The target is a Rieske domain-containing protein from Weeksellaceae. Its site is a patch of short strands and neighbouring loops, approached here by a 121-residue nanobody. All structures and binding outcomes below come from computation, and none is measured.

Target sequence: MKKTFSFISIFILLTFSFLNINSCSNRDDTVSCFPNSTINVNLNLNLAAYNDLNFVGQPIYIDEQQSGTRGLIVVRTLDNPATFKVYDRNAPHLCPDNNTTLEVKDNLYIICPKDNSKWFLNNGSPAQGATTGLPPKMYFWNYDAGTKNLSLYN

Starting nanobody: EVQLVESGGGLVQPGGSLRLSCAASGFTTPIISMAWYRQAPGKGRELVAGIDIEGEAVYADSVKGRFTISRDNAKNTLYLQMNSLRPEDTAVYYCAALDERGRTLGYWDHWGQGTLVTVSS

Predicted complex (target, then binder):
Amino acid sequence: MKKTFSFISIFILLTFSFLNINSCSNRDDTVSCFPNSTINVNLNLNLAAYNDLNFVGQPIYIDEQQSGTRGLIVVRTLDNPATFKVYDRNAPHLCPDNNTTLEVKDNLYIICPKDNSKWFLNNGSPAQGATTGLPPKMYFWNYDAGTKNLSLYN
Amino acid sequence: EVQLVESGGGLVQPGGSLRLSCAASGFTTPIISMAWYRQAPGKGRELVAGIDIEGEAVYADSVKGRFTISRDNAKNTLYLQMNSLRPEDTAVYYCAALDERGRTLGYWDHWGQGTLVTVSS
């Protein structure tokens, strides 16, 4: 009798373990080693370093405090109302190394130098020849046209 | 001298079609990528569509399924076929090009003067 109850308890625990293992979350579209960090950057677009963000299709790299471990790609996609895309330069699908920092290419693409994964700069969708379906990680932004202050955050 | 010259704009009824062309001349290096931008009255300039040298295209969400970008590399000509036109497509349409010399992180270094598209009943 004691052994029979013990086996039933083991089966129940194994069943719960399998159910828990089968639980999936698909809200985070990045590899588990992705360097998550606080994003909190304020840019004054009146400054020369950020002037390209006053023009549509002029991407820049941001390497400021609280801009992630490898910086950001930022691009204005519409002049009025001002609209932006903000991408983490860490690859969404690869653990970081010397060759995984995302780059802008041909003013159309974001590329990963390690595996030549490719996405459209304008919206982050995979381009032809992509090695992954994961988009670059994106962040929120807020823009005050009166002060020309652009806030980038997660 | 590098030139981009747009043509094919005009007045059209809602639901109609237009085909824009952009003739590129004076480039001494290959044209790597080209794009159509538009600027509606009182609005900012926005991307409509882009195309690389191999013919892969990207579209703004507002035109996807209605507009088709293409290029003829032999003629250095960019096209935009615009179908199912709406009043909100009313804009000056600009051609932009990136050649080998501008391939580093930067910007569209060559622009046309624009062609006006008016969609009105």
């Amino acid at each position: 009798m004691k052994k029979t109850f013990s086996f039933i308890s083991i089966f129940i625990l194994l069943t719960f373990s399998f159910l828990n293992i089968n639980s999936c979350s698909n809200r985070d579209d990045t590899v588990s080693c992705f360097p998550n960090s606080t994003i909190n950057v304020n840019l004054n677009l009146n400054l020369a370093a950020y002037n390209d963000l006053n023009f549509v299709g002029q991407p820049i790299y941001i390497d400021e405090q609280q801009s992630g471990t490898r910086g950001l790609i930022v691009v204005r996609t519409l002049d009025n109302p001002a609209t932006f895309k903000v991408y983490d330069r860490n690859a969404p699908h690869l653990c970081p190394d010397n060759n995984t920092t995302l780059e802008v290419k041909d003013n159309l693409y974001i590329i990963c130098p390690k595996d030549n994964s490719k996405w459209f700069l304008n919206n982050g969708s995979p381009a032809q020849g992509a090695t992954t379906g994961l988009p670059p990680k994106m962040y929120f932004w807020n823009y005050d046209a009166g002060t020309k202050n652009l806030s980038l955050y997660n | 001298e590098v030139q981009l010259v747009e043509s094919g704009g005009g007045l059209v009824q809602p639901g109609g079609s237009l085909r824009l062309s952009c003739a590129a001349s004076g480039f001494t290096t290959p044209i790597i990528s080209m794009a159509w931008y538009r600027q509606a009255p009182g609005k900012g300039r926005e991307l409509v569509a882009g195309i690389d040298i191999e013919g892969e295209a990207v579209y703004a969400d507002s035109v996807k399924g209605r507009f088709t970008i293409s290029r003829d590399n032999a003629k250095n000509t960019l096209y935009l076929q615009m179908n199912s036109l709406r009043p909100e497509d009313t804009a000056v349409y600009y051609c932009a090009a990136l050649d080998e010399r501008g391939r580093t992180l930067g910007y569209w270094d060559h622009w046309g003067q624009g062609t006006l598209v008016t969609v009105s009943s």

Numbering runs sequentially along each chain, with no antibody scheme. The site centres on target Asp106, Asn107, Leu108 and Tyr109, a stretch that all three CDRs reach. Target Val56 to Tyr61 form one flank, and Phe120, Asn122 and Gln128 another. Each variant is built on the best design so far, the incumbent, and compared with it.

We begin with p.Ser33Arg in CDR1, where the serine hydrogen-bonds to the backbone of target Asp106 and rests against Leu108. Introducing this edit sharply lowers predicted affinity, so the starting design stays. The variant cannot be placed on the target with confidence. Arginine probably needs more room than a position so near the target backbone offers.

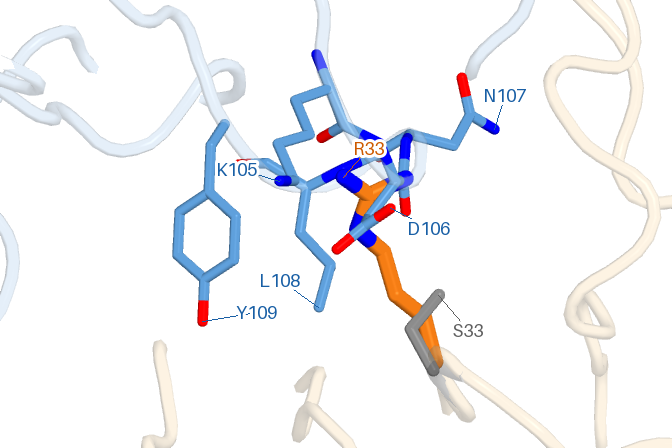
Here p.Ser33Arg is laid onto the incumbent's pose, with the old side chain gray, the new one orange and target Lys105 to Tyr109 blue. Throughout, dashed lines are the polar contacts of just the one model drawn; the text counts only contacts that most of the models share.

The edit p.Glu100Lys reverses the charge of a CDR3 residue with no persistent target contact. Once it is in the sequence, predicted affinity is higher, and this variant becomes the incumbent. The lysine finds no steady partner either. Elsewhere, binder Gly44 gains a backbone hydrogen bond with target Asn80 and binder Leu105 meets target Ile60, while binder Arg45 and Glu56 lose some contacts. Longer-range electrostatics or a shift of the loop may be responsible, but the contacts do not settle it.

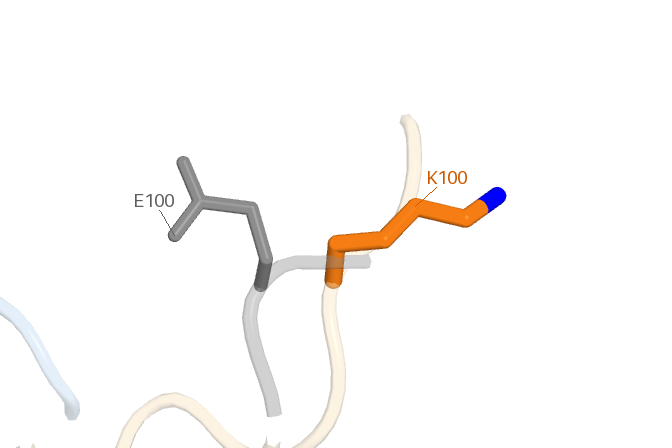
The edit p.Glu100Lys is shown, with no target residue near enough to draw.

Next comes p.Leu105Ile/p.Trp108Tyr, both in CDR3. The leucine lies against target Ile60, Tyr61 and Val104, and the tryptophan against Gly57, Asn107 and Leu108. Introduced together, the edits leave predicted affinity badly compromised, and both are dropped. Isoleucine keeps the leucine's partners and adds target Pro59, whereas tyrosine retains only Asn107. Binder Tyr107 gains a hydrogen bond to target Asp52, and binder Gly44 loses its bond. I suspect the loss of the broad indole surface, though the pair does not separate the two edits.

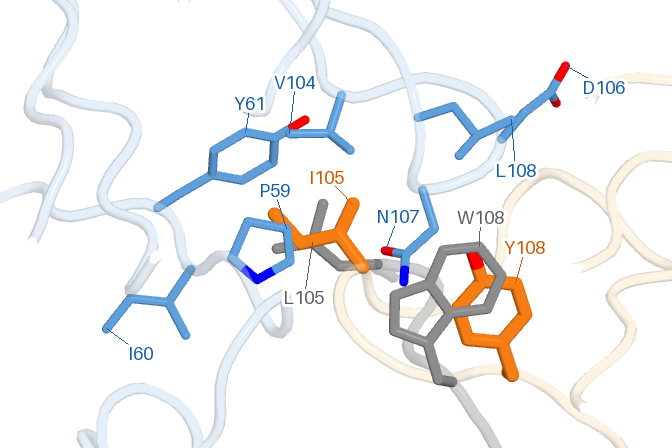
The pair p.Leu105Ile/p.Trp108Tyr appears with target Pro59 to Tyr61, Val104 and Asp106 to Leu108.

In p.Asp52Glu/p.Tyr107Pro, the original CDR2 aspartate both touches and hydrogen-bonds to target Tyr109, while the CDR3 tyrosine leans on target Gln58. The binder bearing these edits underperforms the incumbent in the prediction and is set aside. Proline still meets Gln58. Glutamate touches Tyr109 without the hydrogen bond, and the backbone of binder Glu56 bonds to that tyrosine instead. An extra methylene may misplace the carboxylate, although proline could also be straining CDR3.

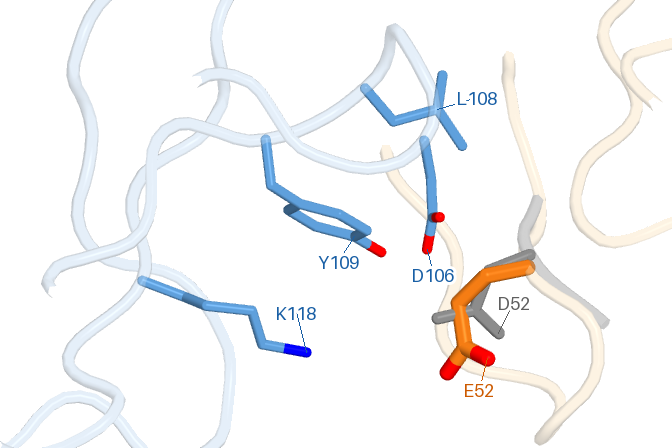
The p.Asp52Glu edit is drawn beside target Asp106, Leu108, Tyr109 and Lys118.

The variant p.Ser33Tyr/p.Tyr107Leu replaces the serine at target Asp106 and Leu108, along with the tyrosine at target Gln58. Modelled binding deteriorates severely, and the incumbent stands. No reliable pose emerges to inspect. A ring at binder position 33 would plausibly crowd the target as arginine might, but the leucine's share is unknown.

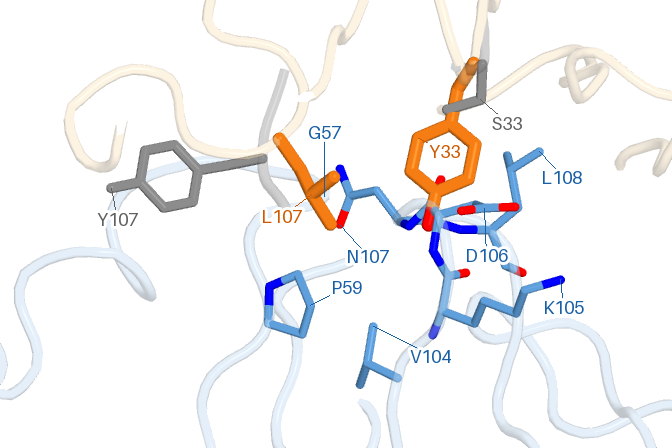
The pair p.Ser33Tyr/p.Tyr107Leu is superposed on the incumbent's pose, near target Gly57, Pro59 and Val104 to Leu108.

With p.Asp52Glu/p.Trp108Phe, the residues changed are the aspartate bonded to target Tyr109 and the tryptophan covering target Gly57, Asn107 and Leu108. Grafting the pair onto the incumbent greatly loosens its predicted grip, and neither edit is kept. The pose is too uncertain to read. Glutamate at 52 and a smaller ring at 108 have each appeared in a weaker variant already, so their costs may be adding up.

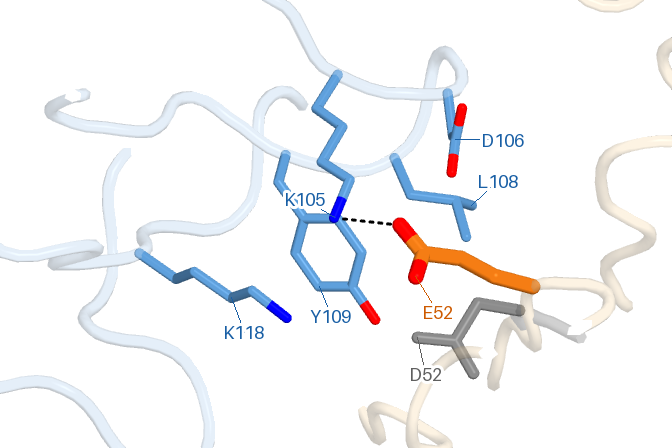
This variant's p.Asp52Glu is shown with target Lys105, Asp106, Leu108, Tyr109 and Lys118.

The pair p.Ser33Ile/p.Tyr59Asp alters the serine bonded to target Asp106 and a CDR2 tyrosine with no lasting target contact. Introducing it lowers computed affinity by a wide margin, leaving the incumbent in place. Isoleucine still touches target Asp106 and Leu108 but has no hydroxyl for the hydrogen bond. The new aspartate bonds through its backbone to target Asn122, and binder Glu56 and Val58 gain packing, while binder Ile32, Tyr37 and Gly44 lose contacts. The missing hydroxyl is a likely cause, though it is not tested alone here.

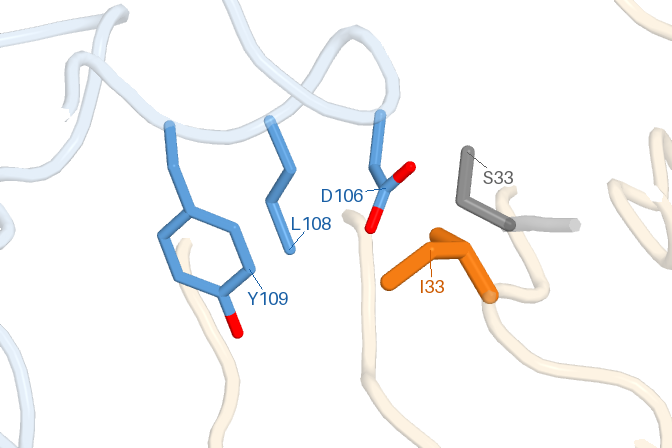
The p.Ser33Ile edit sits beside target Asp106, Leu108 and Tyr109.

In p.Ile32Tyr/p.Gly106Tyr, rings replace a CDR1 isoleucine resting on target Asp106 and a CDR3 glycine that just grazes target Pro59 and Asn107. With both in the sequence, expected affinity is lower, and the variant is discarded. Binder Tyr106 lies against target Pro59, Tyr61 and Val104 and hydrogen-bonds to Tyr61. However, binder Leu105 loses Val104, and binder Tyr32 hardly reaches Asp106. The new contacts seem to come at the expense of existing ones.

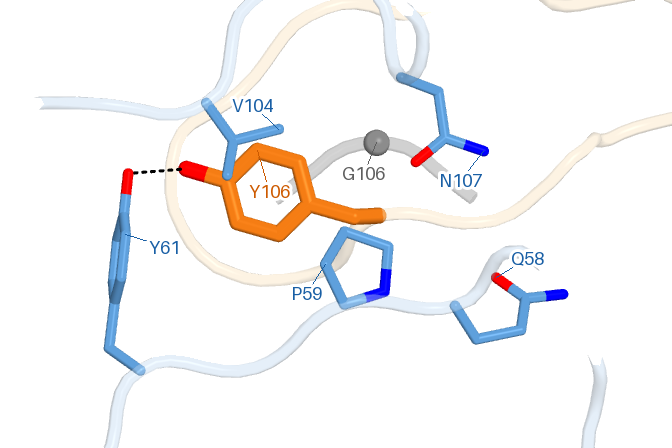
The p.Gly106Tyr edit is drawn among target Gln58, Pro59, Tyr61, Val104 and Asn107.

The edit p.Leu98Arg puts a positive charge where a CDR3 leucine meets target Asp106. Introduced alone, it gives a heavily compromised predicted affinity, so leucine stays. Arginine touches target Asp106 and Asn107 but forms no salt bridge, and binder Glu56 regains target Phe120. Partly burying a large charged group without pairing it probably costs more than the added contact returns.

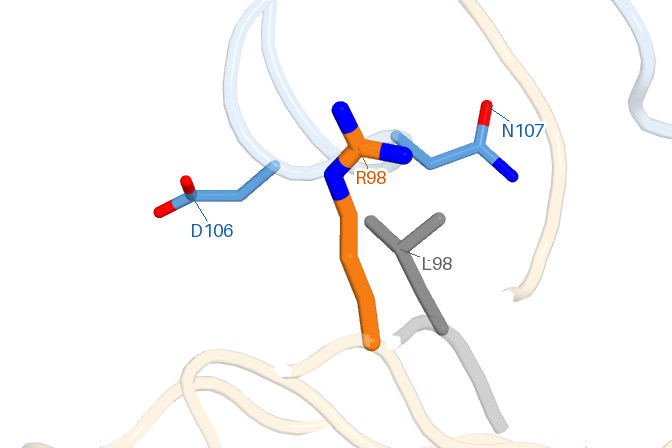
The p.Leu98Arg edit appears with target Asp106 and Asn107.

With p.Ser33Asp, a short acid replaces the serine that touches target Leu108 and bonds to the Asp106 backbone. The binder bearing it is predicted to fall far short of the incumbent and is not retained. It has no trustworthy pose. Aspartate cannot donate a hydrogen bond as serine can, and it may be repelled by target Asp106. Every replacement tried here removes the small hydroxyl side chain, which seems a better common explanation than bulk alone.

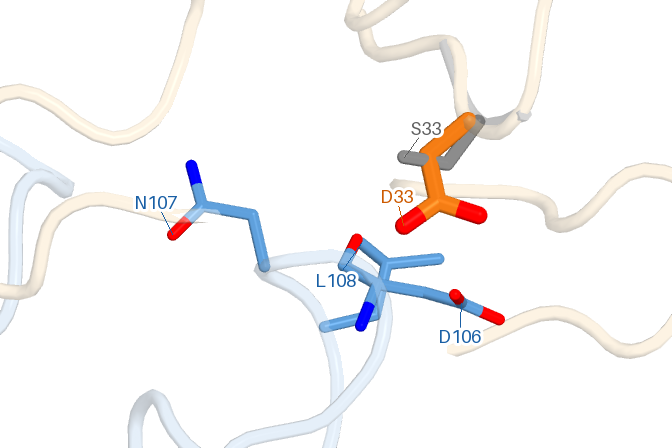
The p.Ser33Asp edit is overlaid on the incumbent's pose, beside target Asp106, Asn107 and Leu108.

Next is p.Glu56Ser/p.Leu105Ile. The CDR2 glutamate touches target Tyr109 and Gln128, bonds to the Gln128 backbone and forms a salt bridge with Lys118, while the leucine covers target Ile60, Tyr61 and Val104. Predicted binding improves after these edits, and both join Lys100 in the incumbent. Serine only brushes Tyr109 and Gln128, and isoleucine again extends the leucine's contacts to target Pro59. Better nonpolar packing or a smaller desolvation cost could explain the gain, and neither edit can claim it alone. The result does strengthen the suspicion that p.Trp108Tyr caused the earlier loss.

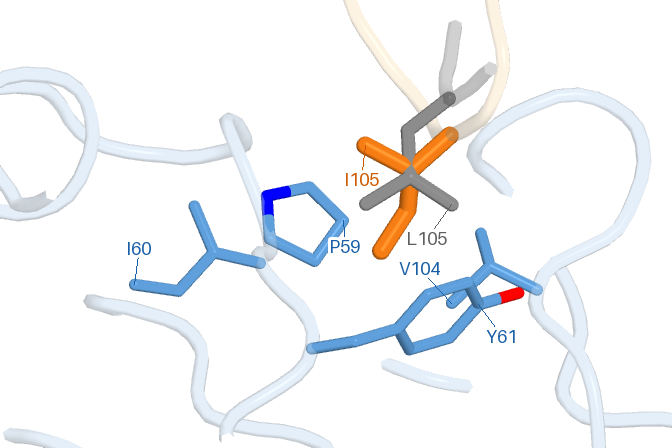
The p.Leu105Ile edit is shown against target Pro59, Ile60, Tyr61 and Val104.

Now p.Tyr107Pro comes by itself, removing the ring from the residue beside target Gln58. Grafting it onto the incumbent leaves the modelled grip about the same, and tyrosine is retained. Proline keeps the Gln58 contact, and the backbone of binder Gly106 gains a hydrogen bond to target Asn107. The aromatic ring appears dispensable, which points to p.Asp52Glu as the liability when the two were paired, although the background has since changed.

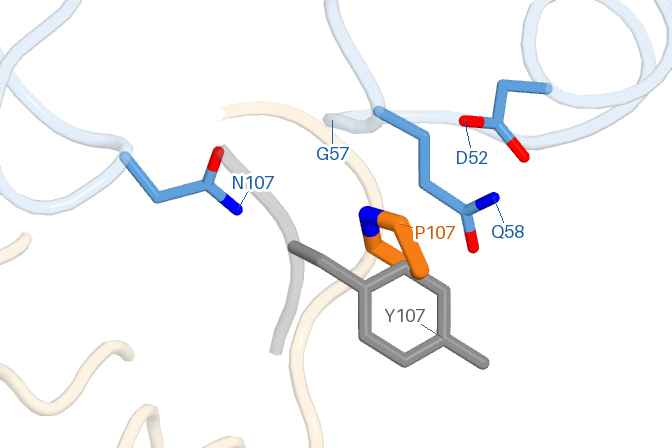
The p.Tyr107Pro edit is drawn with target Asp52, Gly57, Gln58 and Asn107.

The edit p.Ile105Pro changes the residue lying across target Pro59, Ile60, Tyr61 and Val104. Once proline is in the sequence, predicted affinity is higher, and the edit is carried forward. Its partners are exactly those of isoleucine, so the contacts do not explain the gain. Proline may hold CDR3 nearer its bound shape while still offering a nonpolar face to this hydrophobic patch.

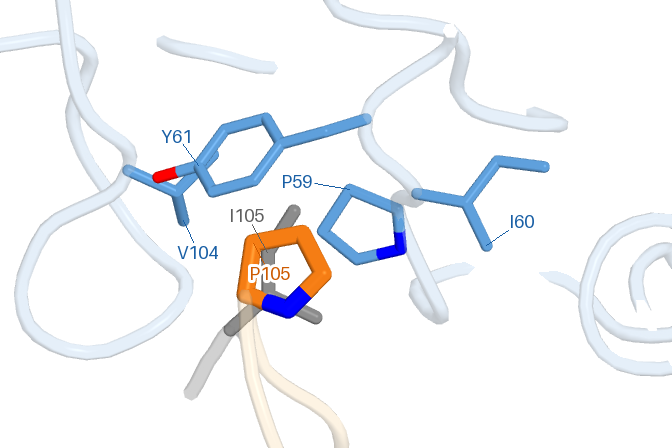
The p.Ile105Pro edit faces target Pro59, Ile60, Tyr61 and Val104.

With p.Leu98Phe, an aromatic side chain replaces the leucine against target Asp106. Introducing it lowers computed affinity, and the incumbent is unchanged. Phenylalanine reaches target Asn107 as well as Asp106, and binder Trp108 picks up target Gly57. Both larger residues tried at 98 add Asn107 and still fare worse, suggesting limited room, with charge perhaps making arginine the costlier.

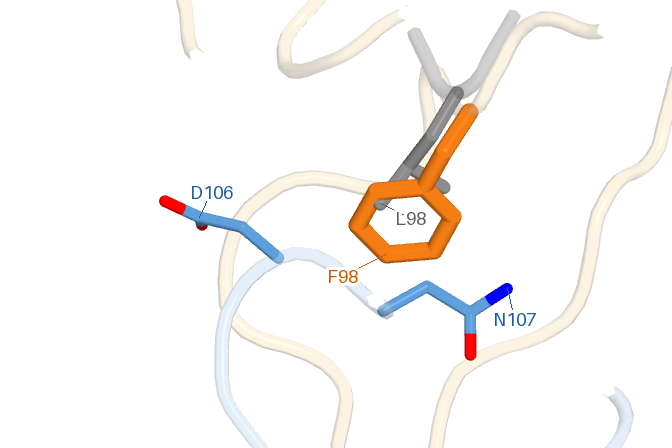
The p.Leu98Phe edit lies next to target Asp106 and Asn107.

The edit p.Asp52Ile removes a binder carboxylate that hydrogen-bonds to and touches target Tyr109, but also sits near the like charge of target Asp106. Placed in the binder, it gives a severely compromised predicted affinity and is dropped. No dependable pose results. Any relief from repulsion is apparently outweighed by losing the bond to Tyr109, which glutamate also fails to keep.

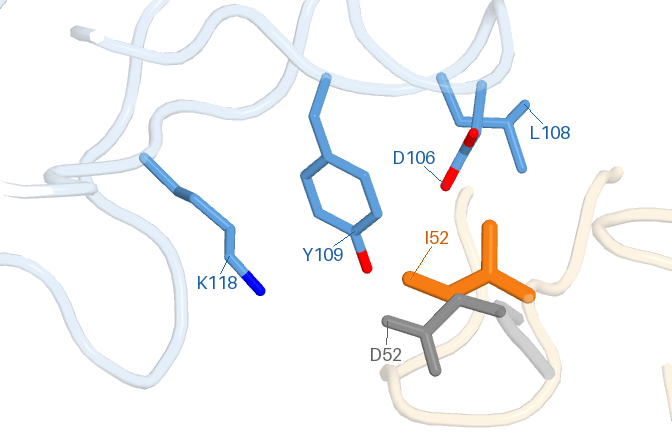
The p.Asp52Ile edit is shown with target Asp106, Leu108, Tyr109 and Lys118.

The best design of the series carries p.Glu56Ser/p.Glu100Lys/p.Leu105Pro relative to the start. It is predicted to bind far better, and its interface is modelled with confidence.

Final nanobody: EVQLVESGGGLVQPGGSLRLSCAASGFTTPIISMAWYRQAPGKGRELVAGIDIEGSAVYADSVKGRFTISRDNAKNTLYLQMNSLRPEDTAVYYCAALDKRGRTPGYWDHWGQGTLVTVSS

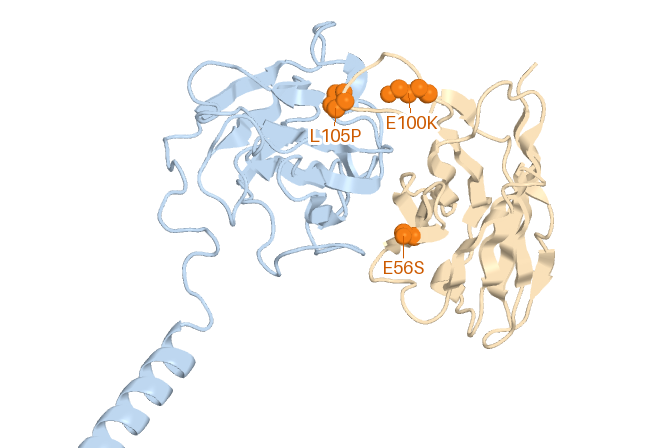
The whole final complex is shown with the target pale blue, the binder pale orange and the side chains that differ from the start as orange spheres.

The predictions favor a binder that fits closely around target Asp106 to Tyr109. That means short polar side chains at binder positions 33 and 52: serine for the Asp106 backbone and aspartate for Tyr109. Around them, binder Leu98 and probably Ile32 suit Asp106 as moderate aliphatic residues, and Trp108 appears to need its full ring over target Asn107 and Leu108, though the evidence for 32 and 108 comes from paired edits. Binder Tyr37, Leu47 and Val58 add packing, and Arg103 pairs with target Asp52, but none of these is varied.

On the flank, the predictions favor a compact nonpolar residue at binder position 105, with proline the best tried, against target Pro59 to Tyr61 and Val104. They prefer lysine to glutamate at binder position 100, accept serine at 56 and tolerate proline at 107. They disfavor replacing binder Ser33 or Asp52, enlarging Leu98 and, less certainly, shrinking Trp108 or adding rings at 32 and 106 together, even when the change brings new contacts.